# Side-chain requirements of a minibinder against a glyoxalase-family protein

The surface covered by the binder comprised a helix bearing two acidic side chains, an adjacent strand with accessible backbone groups, a hydrophobic patch and neighbouring acidic loops. It belonged to a glyoxalase/bleomycin resistance/extradiol dioxygenase family protein from Planctomycetia, of which the sequence used may be a single domain. The 87-residue minibinder met this surface with its first two helices. All structures and effects on binding were computed rather than measured, with each outcome judged from the predicted interface.

Target sequence: MTDVSLSLLVLKTHQIDAMCQFYESVGIDLVAEQHGSGPLHFAGRIGSAVIEIYPLVEGDEADKTIRLGFVVGDLGPVIESLVRRDLSPQKEPKKTEWGLRIVVKDPDGRSVELYQRGE

Starting binder sequence: SVEEDVLRLQRKAVILLLKMEKKGKGPKKWKEYVKEFLELSRAGKRAIDALREARGGGRDTAAPLAELARIRQAFEELIAKVQAVLQ

The predicted pose of the binder on its target:
């Protein structure tokens, strides 16, 4: 097994409110923070890694080409939260060898795969 | 719910504080408000965690709910101060 692991993911956005709501629906607890003289942003944990929702510089565009995958404990509450926020998945959940999966777009247009891994 | 209000107000406060910084309005006040904001945000997380633990263990939720209500009010007051500077 390799010793490499993901430690940090930064998603820059002009839509901090919507982005935070989306990733909170996924199950990430986001807490506001500031490092040194940098901008206020939100940070949460994905296992041992940190995810940050970070302000974009005016004039720049958000990344849309990165595809993300997450394993969640229960897709039911996640889907309910996404539907409540009018962020319904584009396709129905599909059974895979790694569990039930949905694909949904975050507010900036990134494709996000969510897996429910059963016991 | 009060915890959803706290999270919503936290996000609103960040957006306003970023705007205040960008416009360069009251840099000493900005630093004070950011410090107050971060303390409230950490307290909010602790209170939400305490609420979840109480619900999961079948314990009384009155204390964490009261703390979240206090934090909700404090965020509203902070937001009003930041908005006043931005006007």
């Amino acid at each position: 097994m390799t010793d490499v692991s993901l430690s940090l993911l930064v998603l820059k956005t002009h839509q901090i409110d919507a982005m935070c709501q989306f990733y909170e629906s996924v199950g990430i607890d986001l807490v506001a923070e500031q490092h040194g003289s940098g901008p206020l942003h939100f940070a949460g944990r994905i296992g041992s890694a940190v995810i940050e929702i970070y302000p974009l510089v005016e004039g720049d565009e958000a990344d849309k080409t990165i595809r993300l995958g997450f394993v969640v404990g229960d897709l039911g509450p996640v889907i309910e939260s996404l539907v409540r926020r009018d962020l319904s998945p584009q396709k129905e959940p599909k059974k895979t060898e790694w569990g039930l999966r949905i694909v949904v777009k975050d507010p900036d247009g990134r494709s996000v795969e969510l897996y429910q891994r059963g016991e | 719910s009060v915890e959803e209000d706290v999270l919503r107000l936290q996000r609103k406060a960040v957006i306003l504080l970023l705007k205040m910084e960008k416009k360069g309005k009251g840099p000493k006040k900005w630093k004070e408000y950011v410090k107050e904001f971060l303390e409230l945000s950490r307290a909010g997380k602790r209170a939400i965690d305490a609420l979840r633990e109480a619900r999961g263990g079948g314990r009384d939720t009155a204390a964490p709910l009261a703390e979240l209500a206090r934090i909700r009010q404090a965020f509203e007051e902070l937001i009003a101060k930041v908005q006043a500077v931005l006007q």

Each candidate carried one binder mutation and was compared with the reference, meaning the best design up to that point.

## Helix 2 at the target's Asp29 loop

The first candidate, Ile48Arg, changed a helix 2 residue that had no persistent contact with the target. The modelled interaction got stronger, and this design became the reference. Arg48 formed a salt bridge with target Asp29 and a hydrogen bond to the backbone of target Leu30, suggesting that its reach and charge suited the loop. Binder Gln10 also switched its backbone hydrogen bond from target Ala32 to Leu30, while binder Ser41 gained one to Ala32. Binder Arg11 came close to the similarly charged target Arg85.

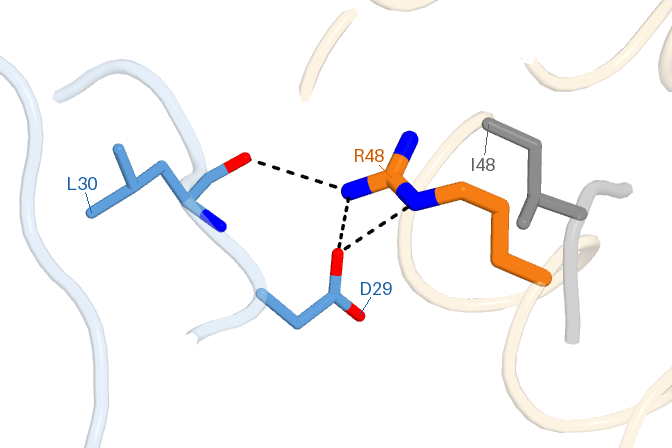
Ile48Arg is shown with the old side chain in gray, the new one in orange, and target Asp29 and Leu30 in blue. Here and below, any dashes link polar atoms that lie close in one sampled model; the text goes by what most predictions agree on, which may be fewer bonds.

## The central strand and its flanks

Gln10Phe replaced the helix 1 glutamine that bonded to the backbone of target Leu30 and rested against Phe42. It was predicted to be severely damaging. No reliable binding arrangement emerged, plausibly because a phenyl ring adds bulk and cannot replace the amide's hydrogen bond.

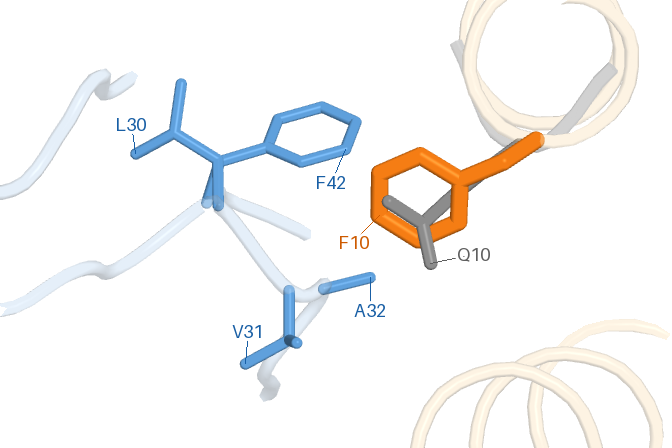
Gln10Phe is shown with target Leu30, Val31, Ala32 and Phe42.

Further along helix 1, Ile15 lay against target Asp17 and was tested with Ile15Tyr. The modelled interaction became much weaker. The binder could not be placed with confidence, so a poor fit of the large ring, where a compact aliphatic group had been, remained an inference.

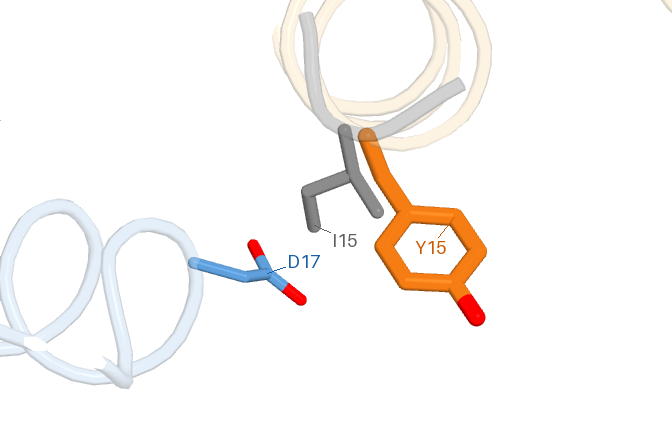
Ile15Tyr is shown beside target Asp17.

Leu38Tyr altered a helix 2 residue that nestled against target Ala32, Glu33 and Leu40. This mutation was predicted to be very harmful. The geometry of the complex became uncertain, perhaps because the longer, rigid tyrosine could not occupy the space that leucine had filled.

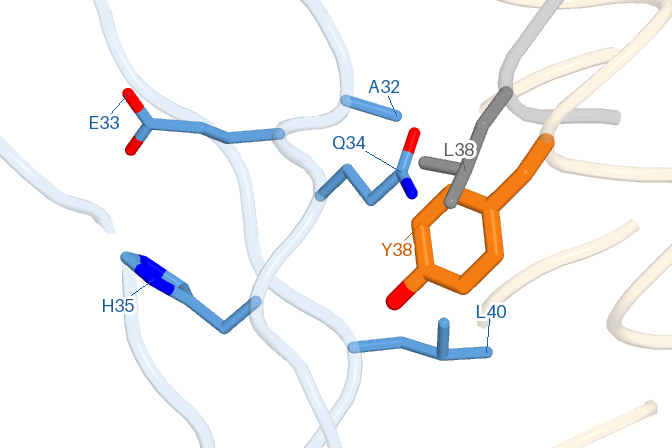
Leu38Tyr is shown among target Ala32, Glu33, Gln34, His35 and Leu40.

In helix 1, Leu17Glu introduced a charge where leucine had touched target Leu40. The mutation was predicted to be tolerated, without an advantage, and was not retained. Glu17 still contacted Leu40, possibly through its methylene groups while the carboxylate stayed exposed to solvent.

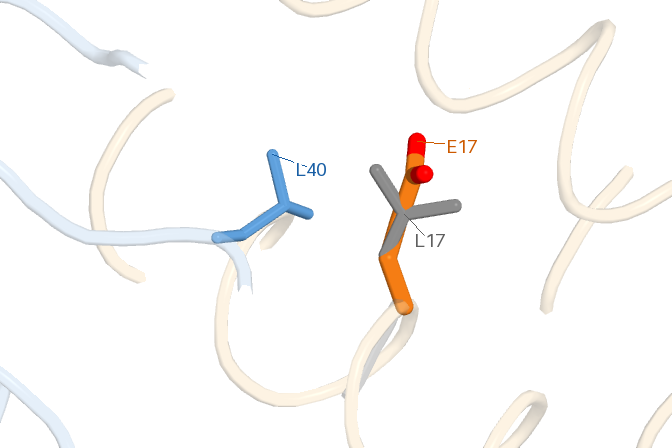
Leu17Glu is shown beside target Leu40.

Ser41Arg lengthened a helix 2 residue that sat against target Ala32 and hydrogen-bonded to its backbone. A much weaker modelled interaction resulted. No dependable placement was found, and the likeliest reason was that the helix passed too close to the strand to accommodate arginine.

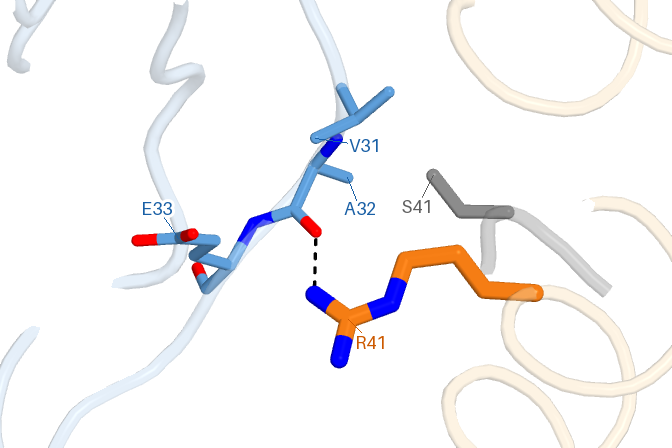
Ser41Arg is shown with target Val31, Ala32 and Glu33.

## A binder loop and the contacts around target Asp29 and Asp17

Asp60Ser removed a charge from a binder loop that made no lasting contact with the target at that position. It was predicted to be harmless, and the reference stayed as it was. Serine likewise found no partner, consistent with a site outside the interface.

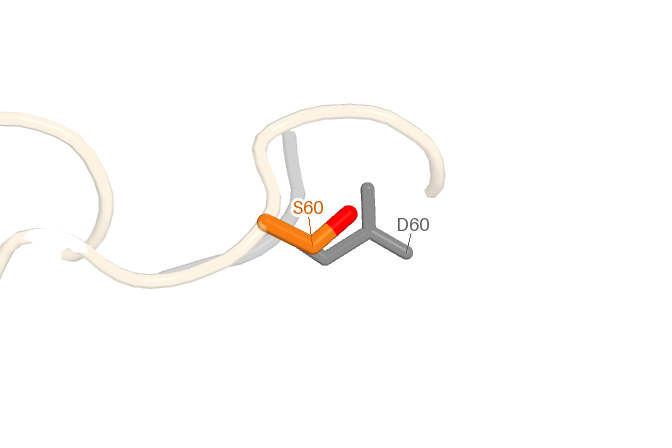
Asp60Ser is shown with no target residue near enough to be drawn.

Arg48Asn shortened the side chain that linked helix 2 to target Asp29 and Leu30. The modelled interaction got weaker. Asn48 kept neither contact, presumably for lack of length and charge. Binder Gln10 returned its hydrogen bond from Leu30 to Ala32, and binder Leu38 lost contact with target Leu40.

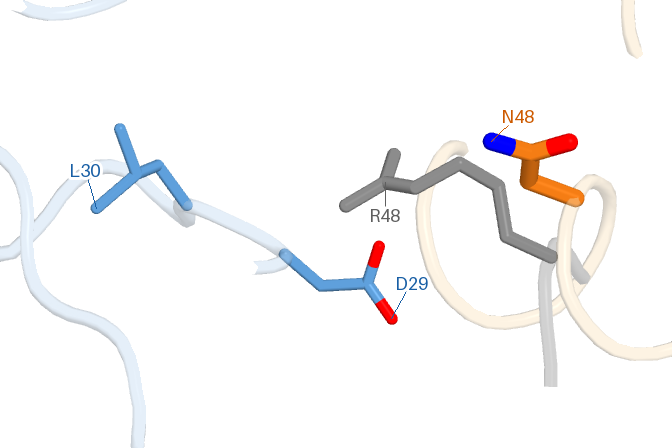
Arg48Asn is shown with target Asp29 and Leu30.

Ile15Gln placed an amide where isoleucine had leaned on target Asp17. The prediction was that this would be highly damaging. Gln15 only grazed Asp17, suggesting that a flexible polar group was a poor substitute for the packing of a branched hydrocarbon.

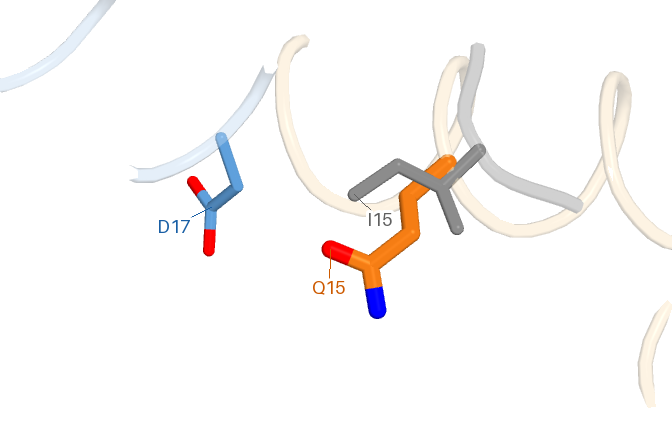
Ile15Gln is shown beside target Asp17.

With Arg48His, an imidazole ring replaced the group that engaged target Asp29 and the Leu30 backbone. This was predicted to be harmful. His48 made no sustained contact, binder Gln10 again switched to target Ala32, and binder Leu38 lost its contact with Ala32. Like asparagine, the largely neutral histidine probably lacked the reach and charge to hold the loop.

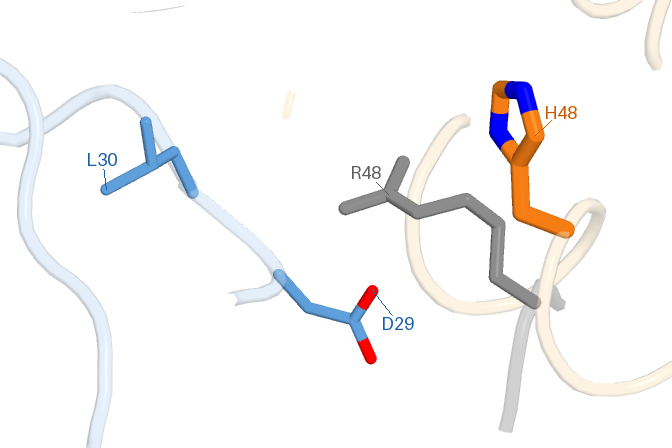
Arg48His is shown with target Asp29 and Leu30.

Ile15Arg set a positive charge in place of the isoleucine adjoining target Asp17. The modelled interaction was far weaker. Arg15 did form a salt bridge with Asp17, while binder Leu38 parted from target Leu40. Together with the tyrosine and glutamine candidates, this implied that isoleucine's compact, nonpolar shape mattered more here than charge pairing.

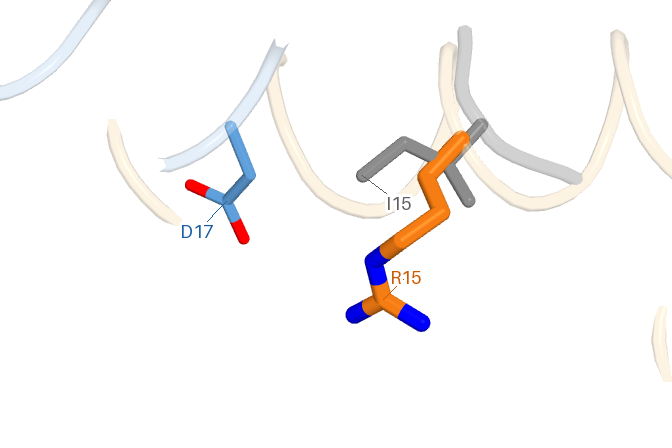
Ile15Arg is shown beside target Asp17.

## Helix 2 along the strand and adjoining loop

Arg42Met neutralised a binder residue that only brushed target Val31. The modelled interaction was essentially unchanged, and the mutation was not carried forward. Met42 touched Val31 just as lightly, so the charge appeared dispensable. Binder Leu38 lost contact with target Leu40 here too, suggesting that this loss alone need not be costly.

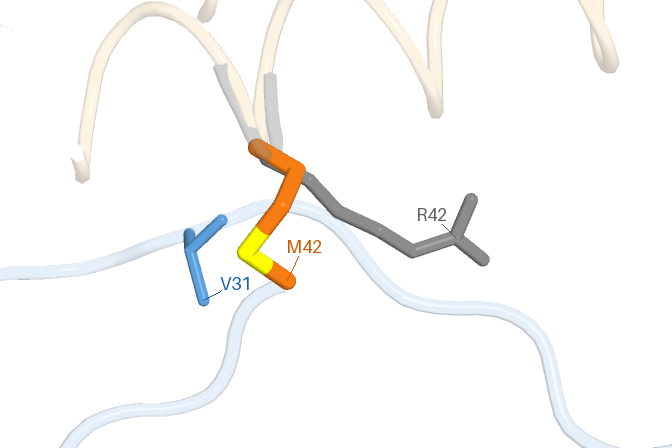
Arg42Met is shown beside target Val31.

Phe37Trp enlarged the binder's aromatic ring lying against target Ala32. It was predicted to be severely harmful. The complex had no trustworthy geometry from which to read contacts, but the indole may have been too large for the space beside the strand.

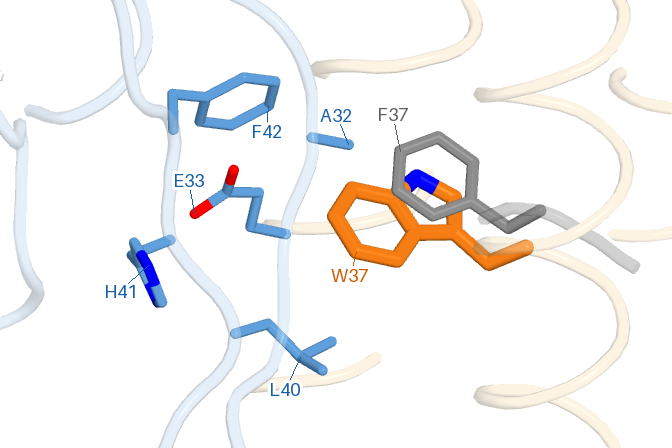
Phe37Trp is shown among target Ala32, Glu33, Leu40, His41 and Phe42.

Asp49Asn removed a negative charge on the binder that lay near the negative charge of target Asp29. The modelled interaction got much weaker. Asn49 had no regular partner, the backbone hydrogen bonds made by binder Gln10 and Ser41 disappeared, and binder Arg11 moved away from target Arg85. The local contacts did not explain why relieving an apparent repulsion should have had these effects.

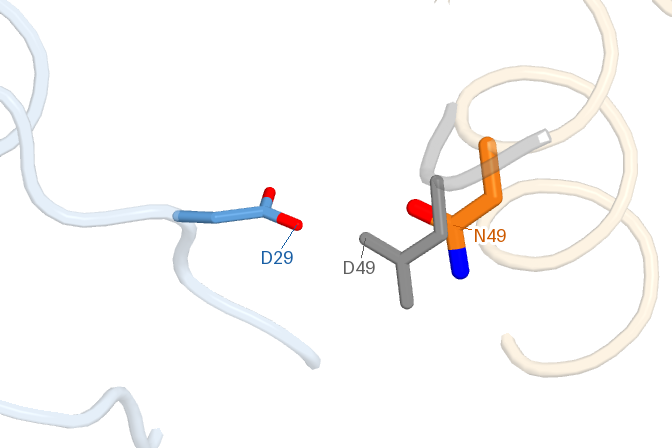
Asp49Asn is shown beside target Asp29.

Ser41Ala deleted the hydroxyl from the binder serine that touched target Ala32 and bonded to its backbone. The mutation was predicted to be highly advantageous, and it joined Ile48Arg in the new reference. Ala41 made only light contact with target Val31 and Ala32. Binder Gln10, however, now packed against both and added a hydrogen bond to the Ala32 backbone while keeping the one to Leu30. A small, helix-favoring residue may have let the surfaces settle together and freed Ala32 for the glutamine.

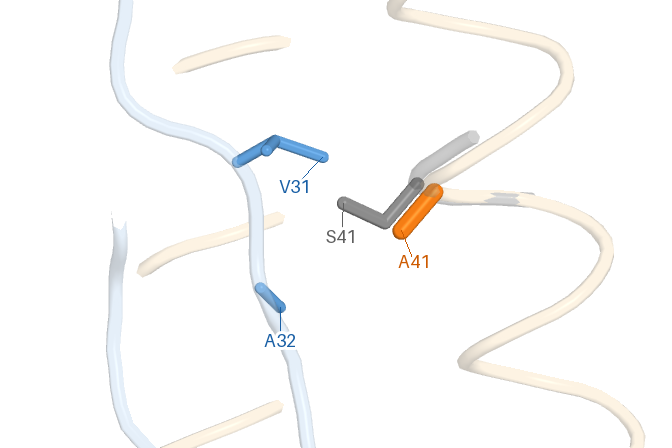
Ser41Ala is shown with target Val31 and Ala32.

## Helix 1 at the hydrophobic patch and the target's Glu58 loop

Val14Trp put a large aromatic group where the binder's valine had rested on target Phe42. Against the updated reference, it was predicted to be very damaging. Trp14 touched target Ile16, Leu40, Phe42 and Pro55 and hydrogen-bonded to the Leu40 backbone, while binder Ala41 packed more fully against Ala32. However, binder Leu17 lost its contact with Leu40, and binder Lys22 its salt bridge with target Glu58. The indole probably gained its contacts by displacing the later part of helix 1.

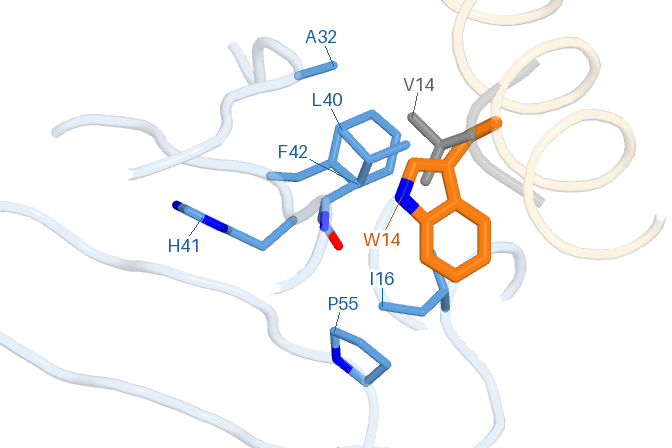
Val14Trp is shown among target Ile16, Ala32, Leu40, His41, Phe42 and Pro55.

Lys22Tyr replaced the helix 1 lysine that formed a salt bridge with target Glu58. The modelled interaction became weaker. Tyr22 lay against Glu58, but neutral packing apparently did not compensate for the lost ion pair.

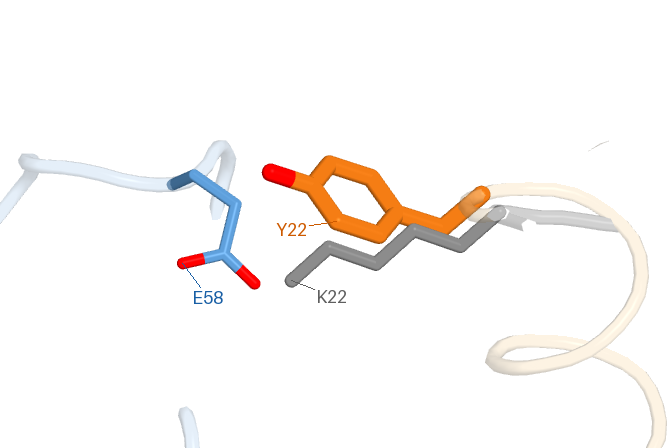
Lys22Tyr is shown beside target Glu58.

## The interface as a whole

The best design overall was Ile48Arg/Ser41Ala. Its interface was predicted with confidence, and its modelled interaction was far stronger than that of the starting binder.

Final binder sequence: SVEEDVLRLQRKAVILLLKMEKKGKGPKKWKEYVKEFLELARAGKRARDALREARGGGRDTAAPLAELARIRQAFEELIAKVQAVLQ

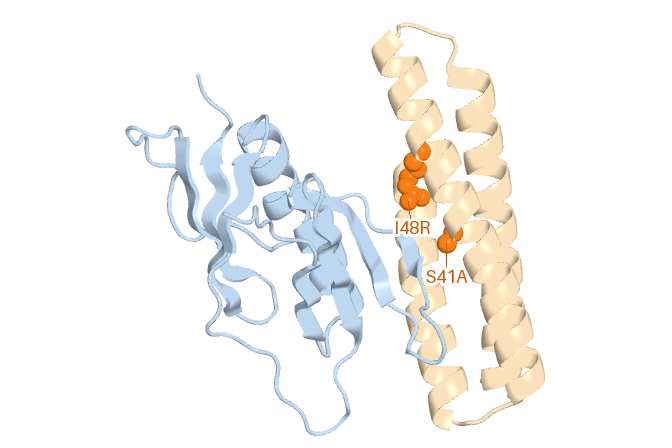
The final complex is shown with the target in pale blue, the binder in pale orange and the side chains of Ile48Arg/Ser41Ala as orange spheres.

At the centre of the interface, the predictions favored a glutamine at binder position 10, bonded to the backbone of target Leu30 and Ala32, together with a small alanine at position 41. Around these they favored closely fitted hydrophobic side chains: binder Val14, Ile15, Phe37 and Leu38. Toward the edges they favored long, positive side chains, with binder Arg48 facing target Asp29 and binder Lys22 facing Glu58. Binder Lys45 and Arg52 also paired with Asp29, and binder Arg11 with target Asp17 and Glu24, although these three were never varied.

Binder positions 17, 42 and 60 each accepted the one substitution tried. The predictions argued against larger aromatic groups at positions 10, 14, 15, 37 and 38, arginine at 41, polar replacements at 15, neutral residues at 22 and 48, and the exchange of Asp49 for asparagine. Additional contacts appeared to help only when the surrounding fit was preserved.